The chemical problem at this site is how to pair with a surface that mixes tyrosine rings, acidic side chains and exposed backbone, spread over strands, loops and a bit of helix. The target is a DUF7683 domain-containing protein from Pseudomonadaceae, possibly one domain of it, and the binder is a 114-residue nanobody. However plausible they look, all structures and binding effects here are computed, not measured.

Target sequence: MNYVIEAFDKNTEALVFEIAIPDGNFESLKAIMGWSSIEESYYGYDLDRPKLSKLEALLGRDIFDPRYDFQLGCYD

Starting nanobody: QVQLVESGGGLVQAEGSLRLSCLVSGDVPELQNIGWYRQAPGKQREFVARIGYGDIIKYADSVRGRFTISKDNSKKTLYLQMGSLQPEDTAVYYCRLNYRGNYWGQGTQVTVSS

Predicted structure:
Amino acid sequence: MNYVIEAFDKNTEALVFEIAIPDGNFESLKAIMGWSSIEESYYGYDLDRPKLSKLEALLGRDIFDPRYDFQLGCYD
Amino acid sequence: QVQLVESGGGLVQAEGSLRLSCLVSGDVPELQNIGWYRQAPGKQREFVARIGYGDIIKYADSVRGRFTISKDNSKKTLYLQMGSLQPEDTAVYYCRLNYRGNYWGQGTQVTVSS
């Protein structure tokens, strides 16, 4: 499974950019998202500020921008 | 394979009401992070309403108070109850599901006359 942070323009809902979560981070994602099982990870999720901040810490980079809504997506 | 089919669109007078349905078929255990988007002629597609993780509901500002999103997991159907419709609500309405990828329906036309 491939996990991706997706940034959408708040007004147009157009995808502006993506940030891939590197392989080997599933247990960290599970902890951040509060999942009980991998099956819960198959859905897309809106990312609130606390979750996005934890993802920033995981990736070692700033991501937040008030112009965008962020989602965590799951792809085969 | 996952498919989404919208229905319930049509022509309605201003201040009228419509209820849209989105039937989800395929191997989807629960309707989560599923919502409605719309596209008016000459405009980009825009967010309308979504039921997110934990059944947290979000509405676009332009529809808050007039539209109600709901779901029936046993029927695998998402609903959008649209009230106080205005000509500006005229658009093709799309259902979107985010589950191991992004899935969109074909859309249903809603036309609101003055």
């Amino acid at each position: 499974m491939n996990y991706v942070i997706e940034a959408f323009d708040k007004n147009t809902e157009a995808l502006v950019f993506e940030i891939a979560i590197p392989d080997g981070n599933f247990e960290s994602l599970k902890a951040i998202m509060g999942w009980s099982s991998i099956e819960e990870s198959y859905y897309g999720y809106d990312l609130d500020r606390p979750k996005l901040s934890k993802l920033e810490a995981l990736l070692g980079r700033d991501i937040f921008d008030p112009r965008y809504d962020f989602q965590l997506g799951c792809y085969d | 394979q996952v498919q989404l089919v919208e229905s319930g669109g049509g022509l309605v007078q201003a201040e009228g009401s419509l209820r849209l349905s989105c039937l989800v078929s395929g191997d989807v255990p629960e309707l989560q992070n599923i919502g409605w988007y719309r596209q008016a002629p000459g405009k980009q597609r825009e967010f309308v309403a979504r039921i997110g993780y934990g059944d947290i509901i979000k509405y676009a500002d332009s529809v808050r108070g007039r539209f109600t999103i709901s779901k029936d997991n046993s029927k695998k159907t998402l609903y959008l109850q649209m009230g106080s419709l205005q000509p500006e609500d005229t658009a093709v309405y799309y259902c979107r599901l985010n589950y191991r990828g992004n899935y969109w329906g074909q859309g249903t036309q809603v036309t609101v006359s003055s």

Numbering runs sequentially along each chain, with no antibody scheme. At the start, the binder's CDR1 lies against the target's Tyr43 and Gly44, CDR2 meets its Tyr45 and Asp46, and CDR3 forms backbone hydrogen bonds with its Tyr42, Gly44 and Cys74. Each candidate adds substitutions to the baseline, the best design so far, and is compared with it.

Arg50Gln + Tyr53Leu + Arg100Tyr seems to hurt predicted binding badly. In the baseline, the binder's Arg50 and Arg100 form salt bridges with the target's Asp46 and Asp76, and its Tyr53 rests on the target's Tyr45. The candidate has no reliable pose. Losing positive charge on an acidic surface is a plausible cause, but the substitutions cannot be separated.

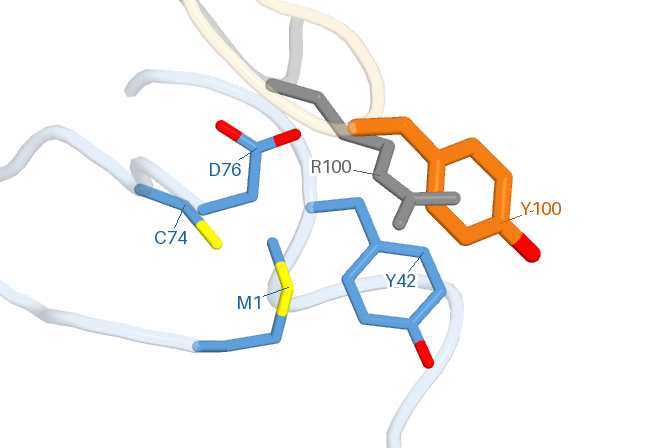
Arg100Tyr beside the target's Met1, Tyr42 and Asp76, with the old side chain gray, the new one orange and target residues blue, as in all close-ups. Here and below, any dashes link polar atoms that lie close in one sampled model; a bond that most other predictions lack is treated as absent in the text.

When Arg50Met + Tyr99Arg + Gly101Arg is applied, modelled binding weakens. Methionine cannot keep the salt bridge to the target's Asp46. In CDR3, arginines replace a ring lying on the target's Tyr42 and Tyr43 and a glycine bonded to its Cys74 backbone. No dependable pose emerges to show which matters most.

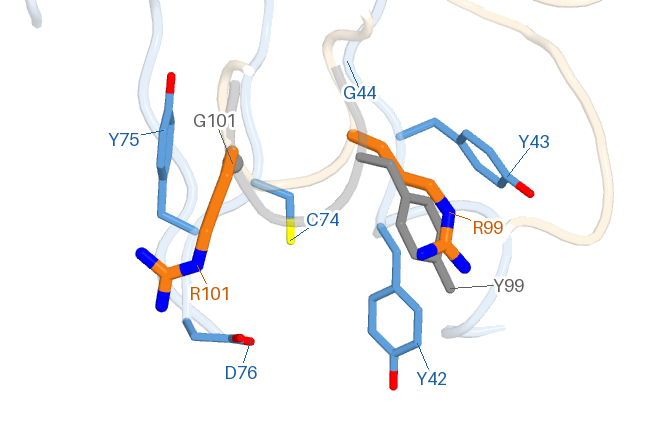
Gly101Arg and Tyr99Arg, overlaid on the baseline pose, near the target's Tyr42, Tyr43 and Cys74.

With Pro29Tyr + Gln32Arg + Arg96Thr, predicted binding stays about where it is. The binder's Arg32 keeps contact with the target's Tyr43 and adds a salt bridge to its Glu40, while Tyr29, like the proline, only grazes Tyr43. Thr96 gives up faint contacts with the target's Phe8 and Gln71, and framework Gln44 leaves the target's Thr12. Gains and losses may cancel, and the baseline stands.

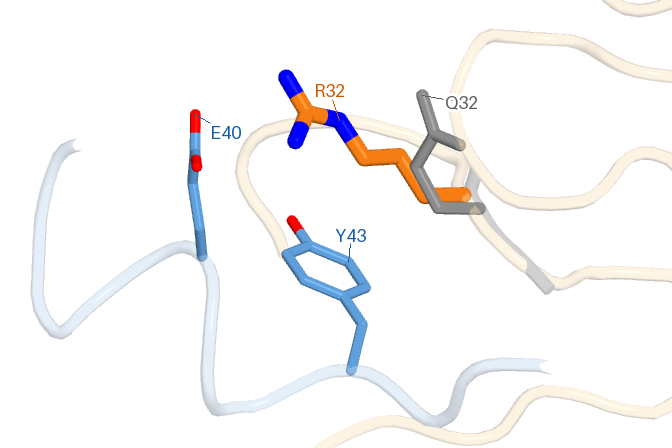
Gln32Arg with the target's Glu40 and Tyr43.

Provided Gln32Phe + Asn33Leu + Asn102Tyr is present, the binder's hold is expected to tighten greatly. In CDR1, Phe32 reaches the target's Tyr45 as well as Tyr43. Leu33 gives up a hydrogen bond to the target's Gly44 backbone but lies against Gly44 and Gln71. In CDR3, Tyr102 replaces a glancing touch on the target's Tyr75 with packing and a hydrogen bond to its Glu6. Broader coverage may explain the shared gain, and all three substitutions enter the baseline.

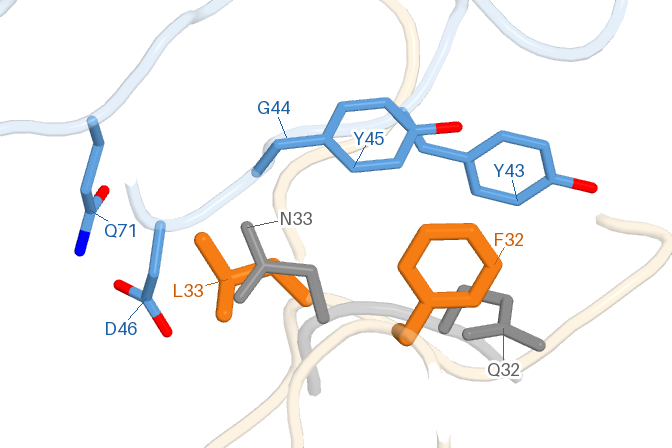
Asn33Leu and Gln32Phe among the target's Tyr43, Gly44, Tyr45 and Gln71.

The computed change in binding for Tyr99Asn + Arg100Leu + Tyr102His is a large decrease. These CDR3 substitutions remove the ring on the target's Tyr42 and Tyr43, the charge facing its Asp76 and the tyrosine bonded to its Glu6. The pose becomes uncertain, so no single loss can be blamed.

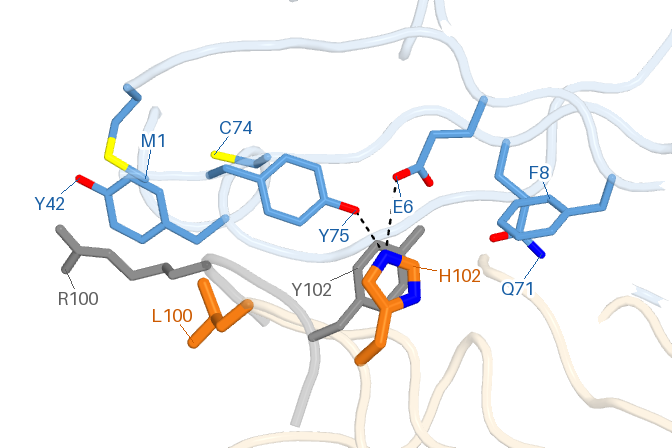
Arg100Leu and Tyr102His near the target's Met1, Glu6 and Tyr42.

Leu33His + Tyr99Met + Arg100Met appears very harmful to predicted binding. The methionines keep their predecessors' contacts with the target's Met1, Tyr42 and Tyr43, and His33 hydrogen-bonds to its Gln71. However, the salt bridge to the target's Asp76 goes, and the binder's Glu30, Phe32 and Tyr102 each lose some packing. The whole interface may be less well seated.

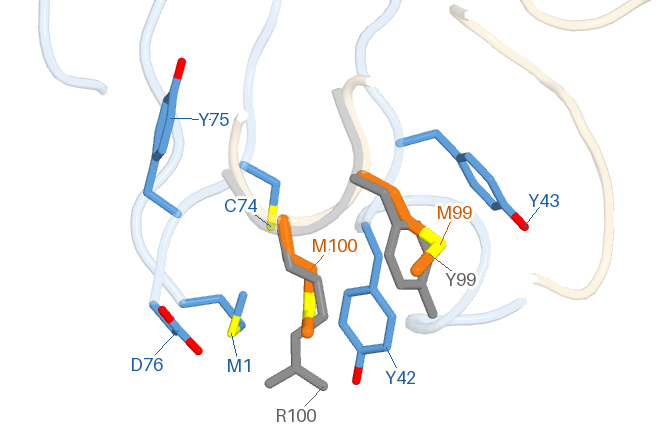
Arg100Met and Tyr99Met with the target's Met1, Tyr42, Tyr43 and Asp76.

Once Pro29Asn + Arg96Lys + Arg100Pro is applied, binding is predicted to weaken sharply. The binder's positions 29 and 96 only brush the target in the baseline, whereas Arg100 bonds to the backbone of the target's Tyr42. Proline lacks an amide hydrogen and constrains the loop, which makes it a suspect, though there is no trustworthy pose to check.

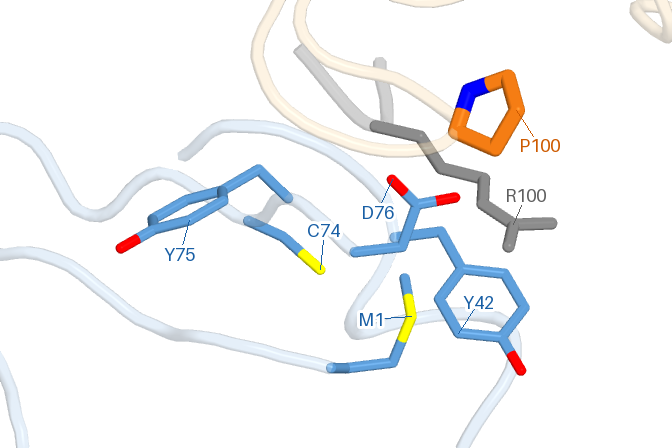
Arg100Pro near the target's Met1, Tyr42 and Asp76.

For Phe32Tyr + Arg50Tyr + Arg100Phe, modelled binding goes far down. The binder's Arg50 bridges the target's Glu13 and Asp46 in this baseline, and its Arg100 pairs with the target's Asp76. Neutral rings can replace neither charge. The candidate finds no settled pose, leaving the effect of the added hydroxyl at position 32 unknown.

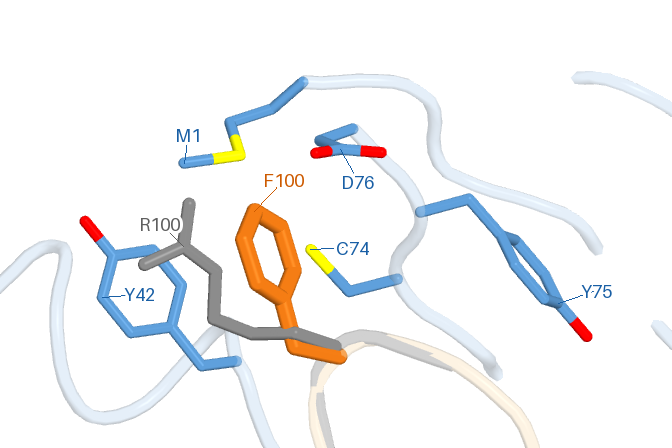
Arg100Phe near the target's Met1, Tyr42 and Asp76.

With Phe32Trp + Arg100Leu + Tyr102Thr present, the binder's grip is expected to hold about steady. Leu100 loses the target's Asp76 but keeps the packing on its Met1 and Tyr42 and the backbone bond to Tyr42. Trp32 touches the target's Tyr43 without its Tyr45, and Thr102 hydrogen-bonds to its Tyr75 instead of Glu6. The contacts do not explain why these losses cost so little, but the Asp76 salt bridge is evidently dispensable in this combination. The baseline is kept.

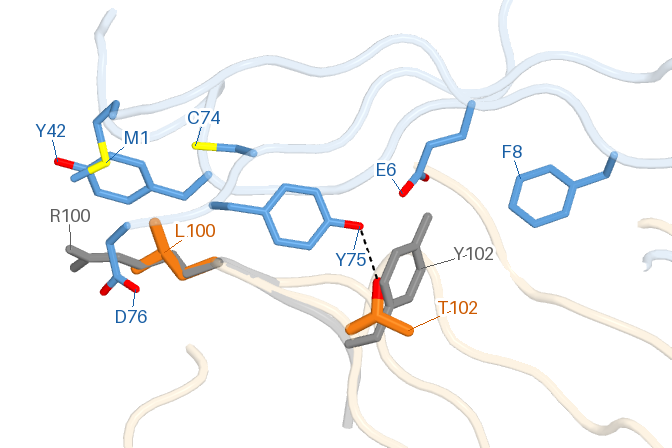
Arg100Leu and Tyr102Thr with the target's Met1, Glu6, Tyr42 and Tyr75.

The predicted effect of Arg50Phe + Asn98Glu + Arg100Ser is a steep decrease in binding. Salt bridges to the target's Glu13, Asp46 and Asp76 become impossible, and an acid replaces the asparagine bonded to its Gly44. A much more negative binder probably suits this surface poorly, although no convincing pose is available.

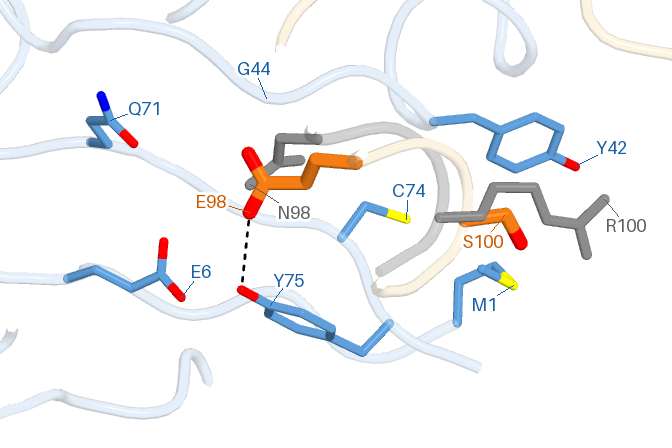
Asn98Glu and Arg100Ser near the target's Glu6, Tyr42 and Gly44.

Tyr102Asp alone seems to hurt binding in the prediction. The tyrosine lies against the target's Glu6 and hydrogen-bonds to it, while the aspartate merely skims its Tyr75. The binder's Phe32 also loses the target's Tyr45. A short acid likely both fails to reach Glu6 and is repelled by it.

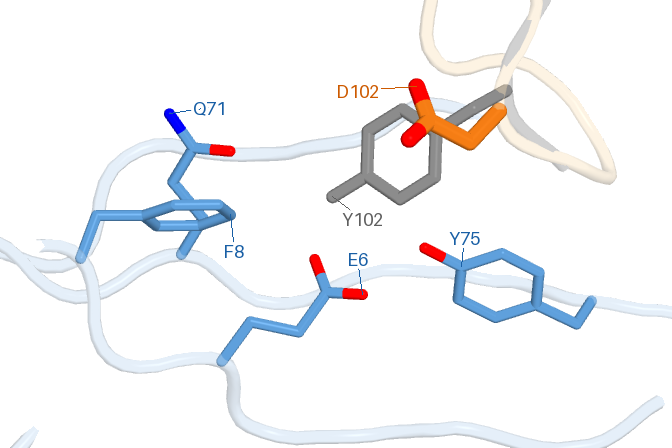
Tyr102Asp with the target's Glu6 and Tyr75.

When Phe32Leu + Tyr53His + Tyr102Arg is applied, modelled binding persists roughly unchanged. Arg102 forms a salt bridge with the target's Glu6 and a hydrogen bond with its Tyr75, and His53 stays on its Tyr45. Leu32 keeps only the target's Tyr43, and the binder's Glu30 loses its backbone bond to that residue. Favorable charge pairing may offset a looser CDR1. Nothing is carried forward.

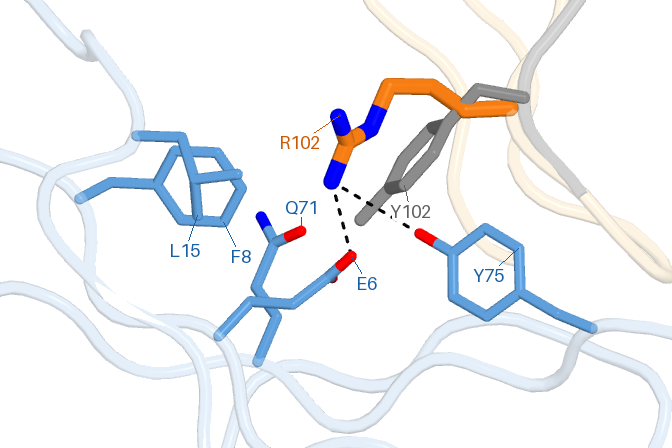
Tyr102Arg with the target's Glu6 and Tyr75.

With Glu30Asp, predicted binding stays put, and so does the baseline. Both acids lie against the target's Tyr43 and hydrogen-bond to it through the binder's backbone, which probably explains why the shorter side chain makes little difference.

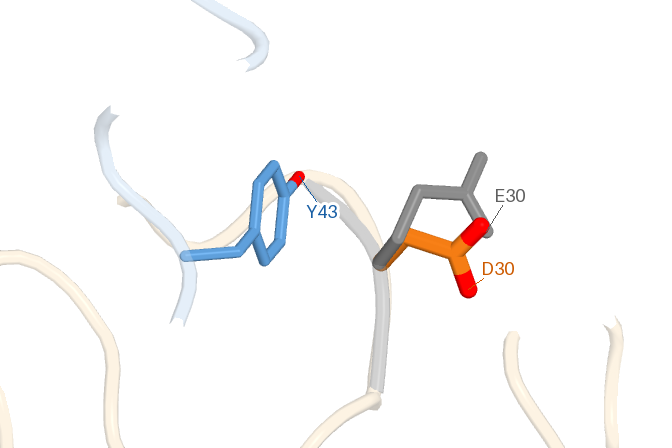
Glu30Asp beside the target's Tyr43.

Given Arg50Gly, the binder's hold is expected to loosen drastically. Removing this one CDR2 side chain eliminates the salt bridges to the target's Glu13 and Asp46 and leaves no credible pose. Arg50 looks like an anchor, consistent with the earlier replacements here, though glycine may also make the binder locally more flexible.

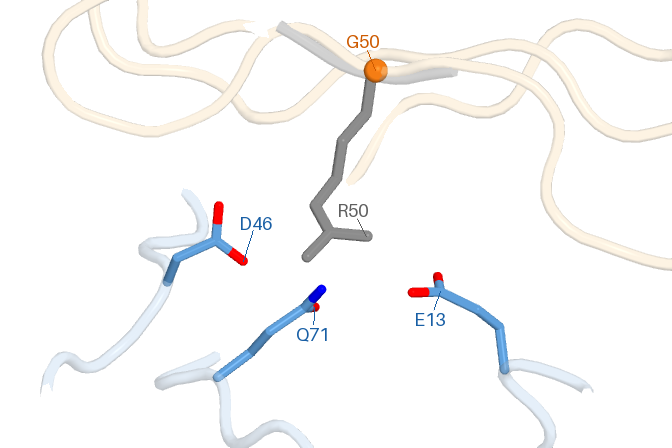
Arg50Gly, overlaid on the baseline pose, with the target's Glu13, Asp46 and Gln71.

The computed change in binding for Val28Ile + Glu30Asp + Asn98His is an increase. His98 gives up the asparagine's hydrogen bonds to the target's Gly44, but nestles among its Tyr43, Gly44, Gly73 and Tyr75 and bonds to its Cys74 backbone. Ile28 begins to brush the target's Tyr43, while Asp30 keeps the old contacts. The binder's Arg96 also gains a salt bridge to the target's Glu13. A ring filling the space over the target's glycines is an appealing explanation, though His98 is not tested alone. All three join the baseline.

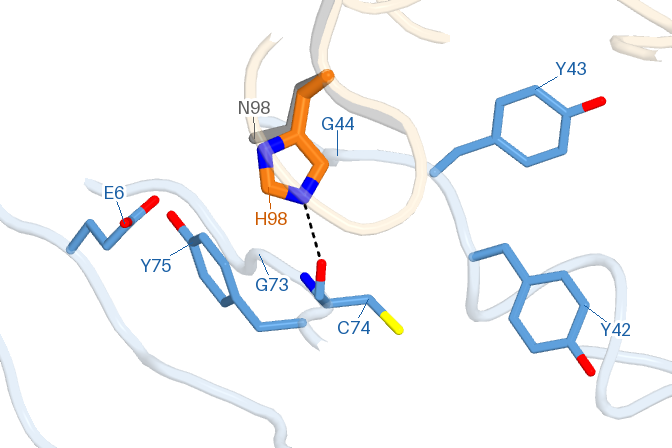
Asn98His among the target's Tyr43, Gly44, Gly73, Cys74 and Tyr75.

Gly101Asp looks detrimental to predicted binding. The glycine's backbone hydrogen bond with the target's Cys74 disappears, and the aspartate makes only faint contact with its Cys74 and Tyr75. A side chain here probably obstructs the close approach of the two backbones, and the negative charge may add to the cost.

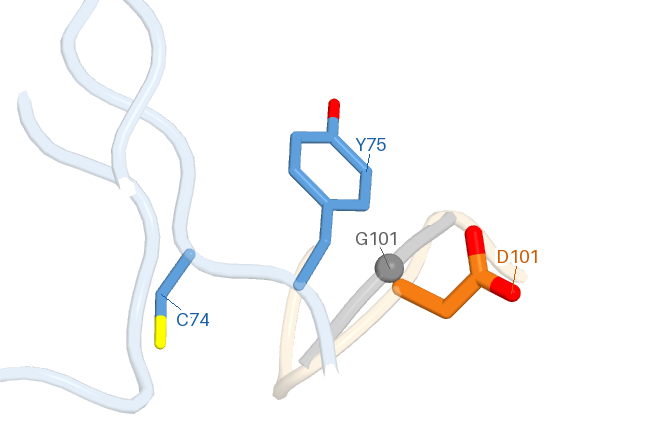
Gly101Asp beside the target's Cys74 and Tyr75.

When Phe32Leu is applied alone, binding is expected to weaken. Leucine still touches the target's Tyr43 and Tyr45, but the binder's Leu33 loses the target's Gln71 and its Arg96 loses the salt bridge to Glu13. The flat ring may seat CDR1 better, an advantage that other substitutions could have masked in the earlier Leu32 candidate.

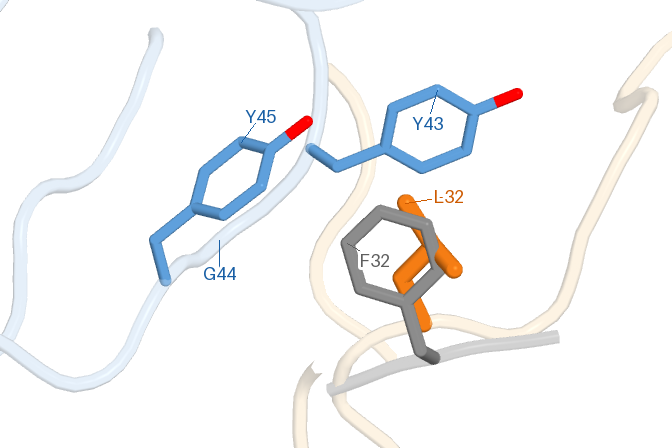
Phe32Leu with the target's Tyr43, Gly44 and Tyr45.

With Leu33Asn, modelled binding goes up. The restored starting residue stays on the target's Gly44 and exchanges packing on its Tyr45 and Gln71 for a hydrogen bond to Gln71. The binder's Lys58 gains a salt bridge to the target's Glu13, while its Tyr37 and Arg96 lose their bonds to that acid. An amide seems to suit Gln71 in this setting, though the rearrangement may contribute too. Asn33 enters the baseline.

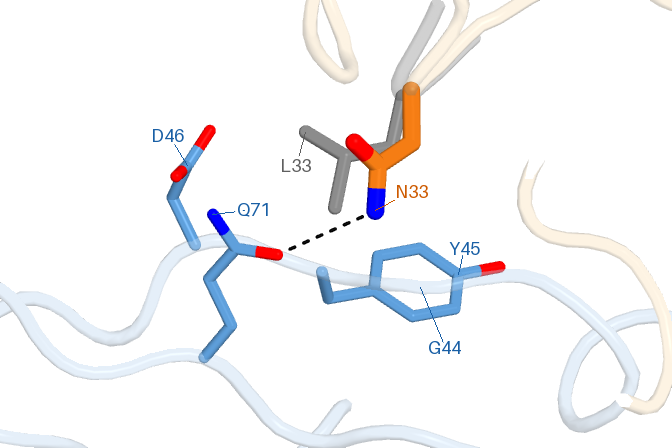
Leu33Asn with the target's Gly44, Tyr45 and Gln71.

Provided Phe32Tyr + Lys58Asn + Arg100Tyr is present, the binder's hold is predicted to loosen severely. In the baseline, Lys58 pairs with the target's Glu13 and Asp69 and bonds to its Lys10 backbone, while Arg100 pairs with its Asp76. Both charges vanish, and the ring on the target's Tyr43 and Tyr45 gains a hydroxyl. Without a reliable pose, charge loss is only a likely cause.

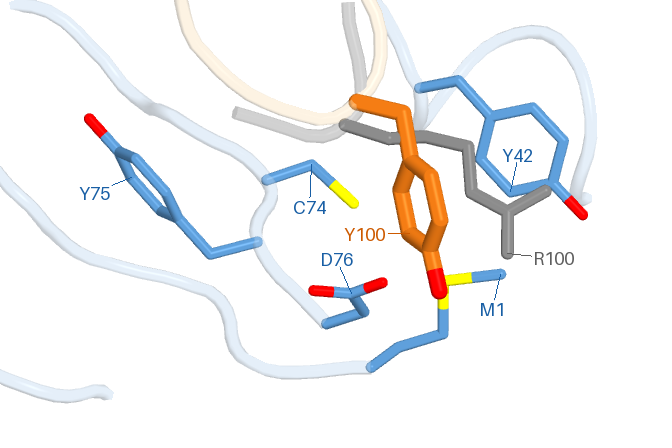
Arg100Tyr near the target's Met1, Tyr42 and Asp76.

The best design overall is the baseline left by Leu33Asn. It differs from the start by Val28Ile + Glu30Asp + Gln32Phe + Asn98His + Asn102Tyr, has a confidently modelled interface and is predicted to bind far better.

Final nanobody: QVQLVESGGGLVQAEGSLRLSCLVSGDIPDLFNIGWYRQAPGKQREFVARIGYGDIIKYADSVRGRFTISKDNSKKTLYLQMGSLQPEDTAVYYCRLHYRGYYWGQGTQVTVSS

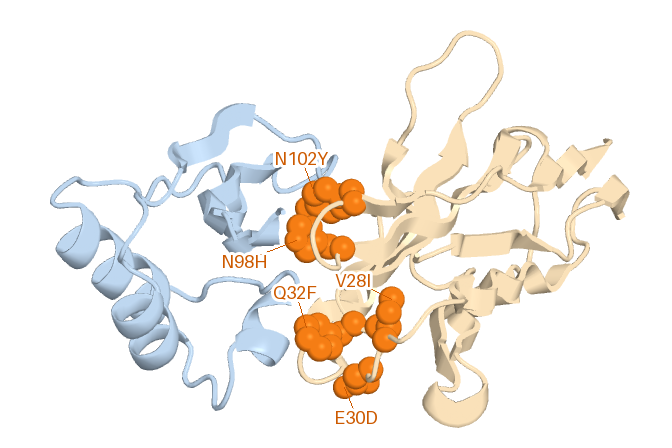
The whole final complex, with the target pale blue, the binder pale orange and side chains that differ from the start as orange spheres.

The predictions favor a binder that brings positive charge to the target's acids. The clearest case is Arg50, facing the target's Glu13 and Asp46, since every candidate lacking it loses a dependable pose. The binder's Lys58 adds to that pairing. Its Arg100, facing the target's Asp76, is the safer choice at that position, although leucine is tolerated in one combination.

On the target's Tyr42 to Tyr45 stretch, the predictions favor rings: the binder's Phe32, His98 and Tyr99, with only Phe32 supported by a single substitution. They prefer asparagine to leucine at binder position 33, beside the target's Gln71, and glycine at 101 for backbone pairing with its Cys74. Position 102 suits a side chain that can hydrogen-bond to the target's Glu6 or Tyr75, with tyrosine retained and arginine or threonine tolerated in combinations. Either acid serves at position 30. The changes to avoid are removing Arg50, stripping several positive charges at once, and placing aspartate at binder position 101 or 102.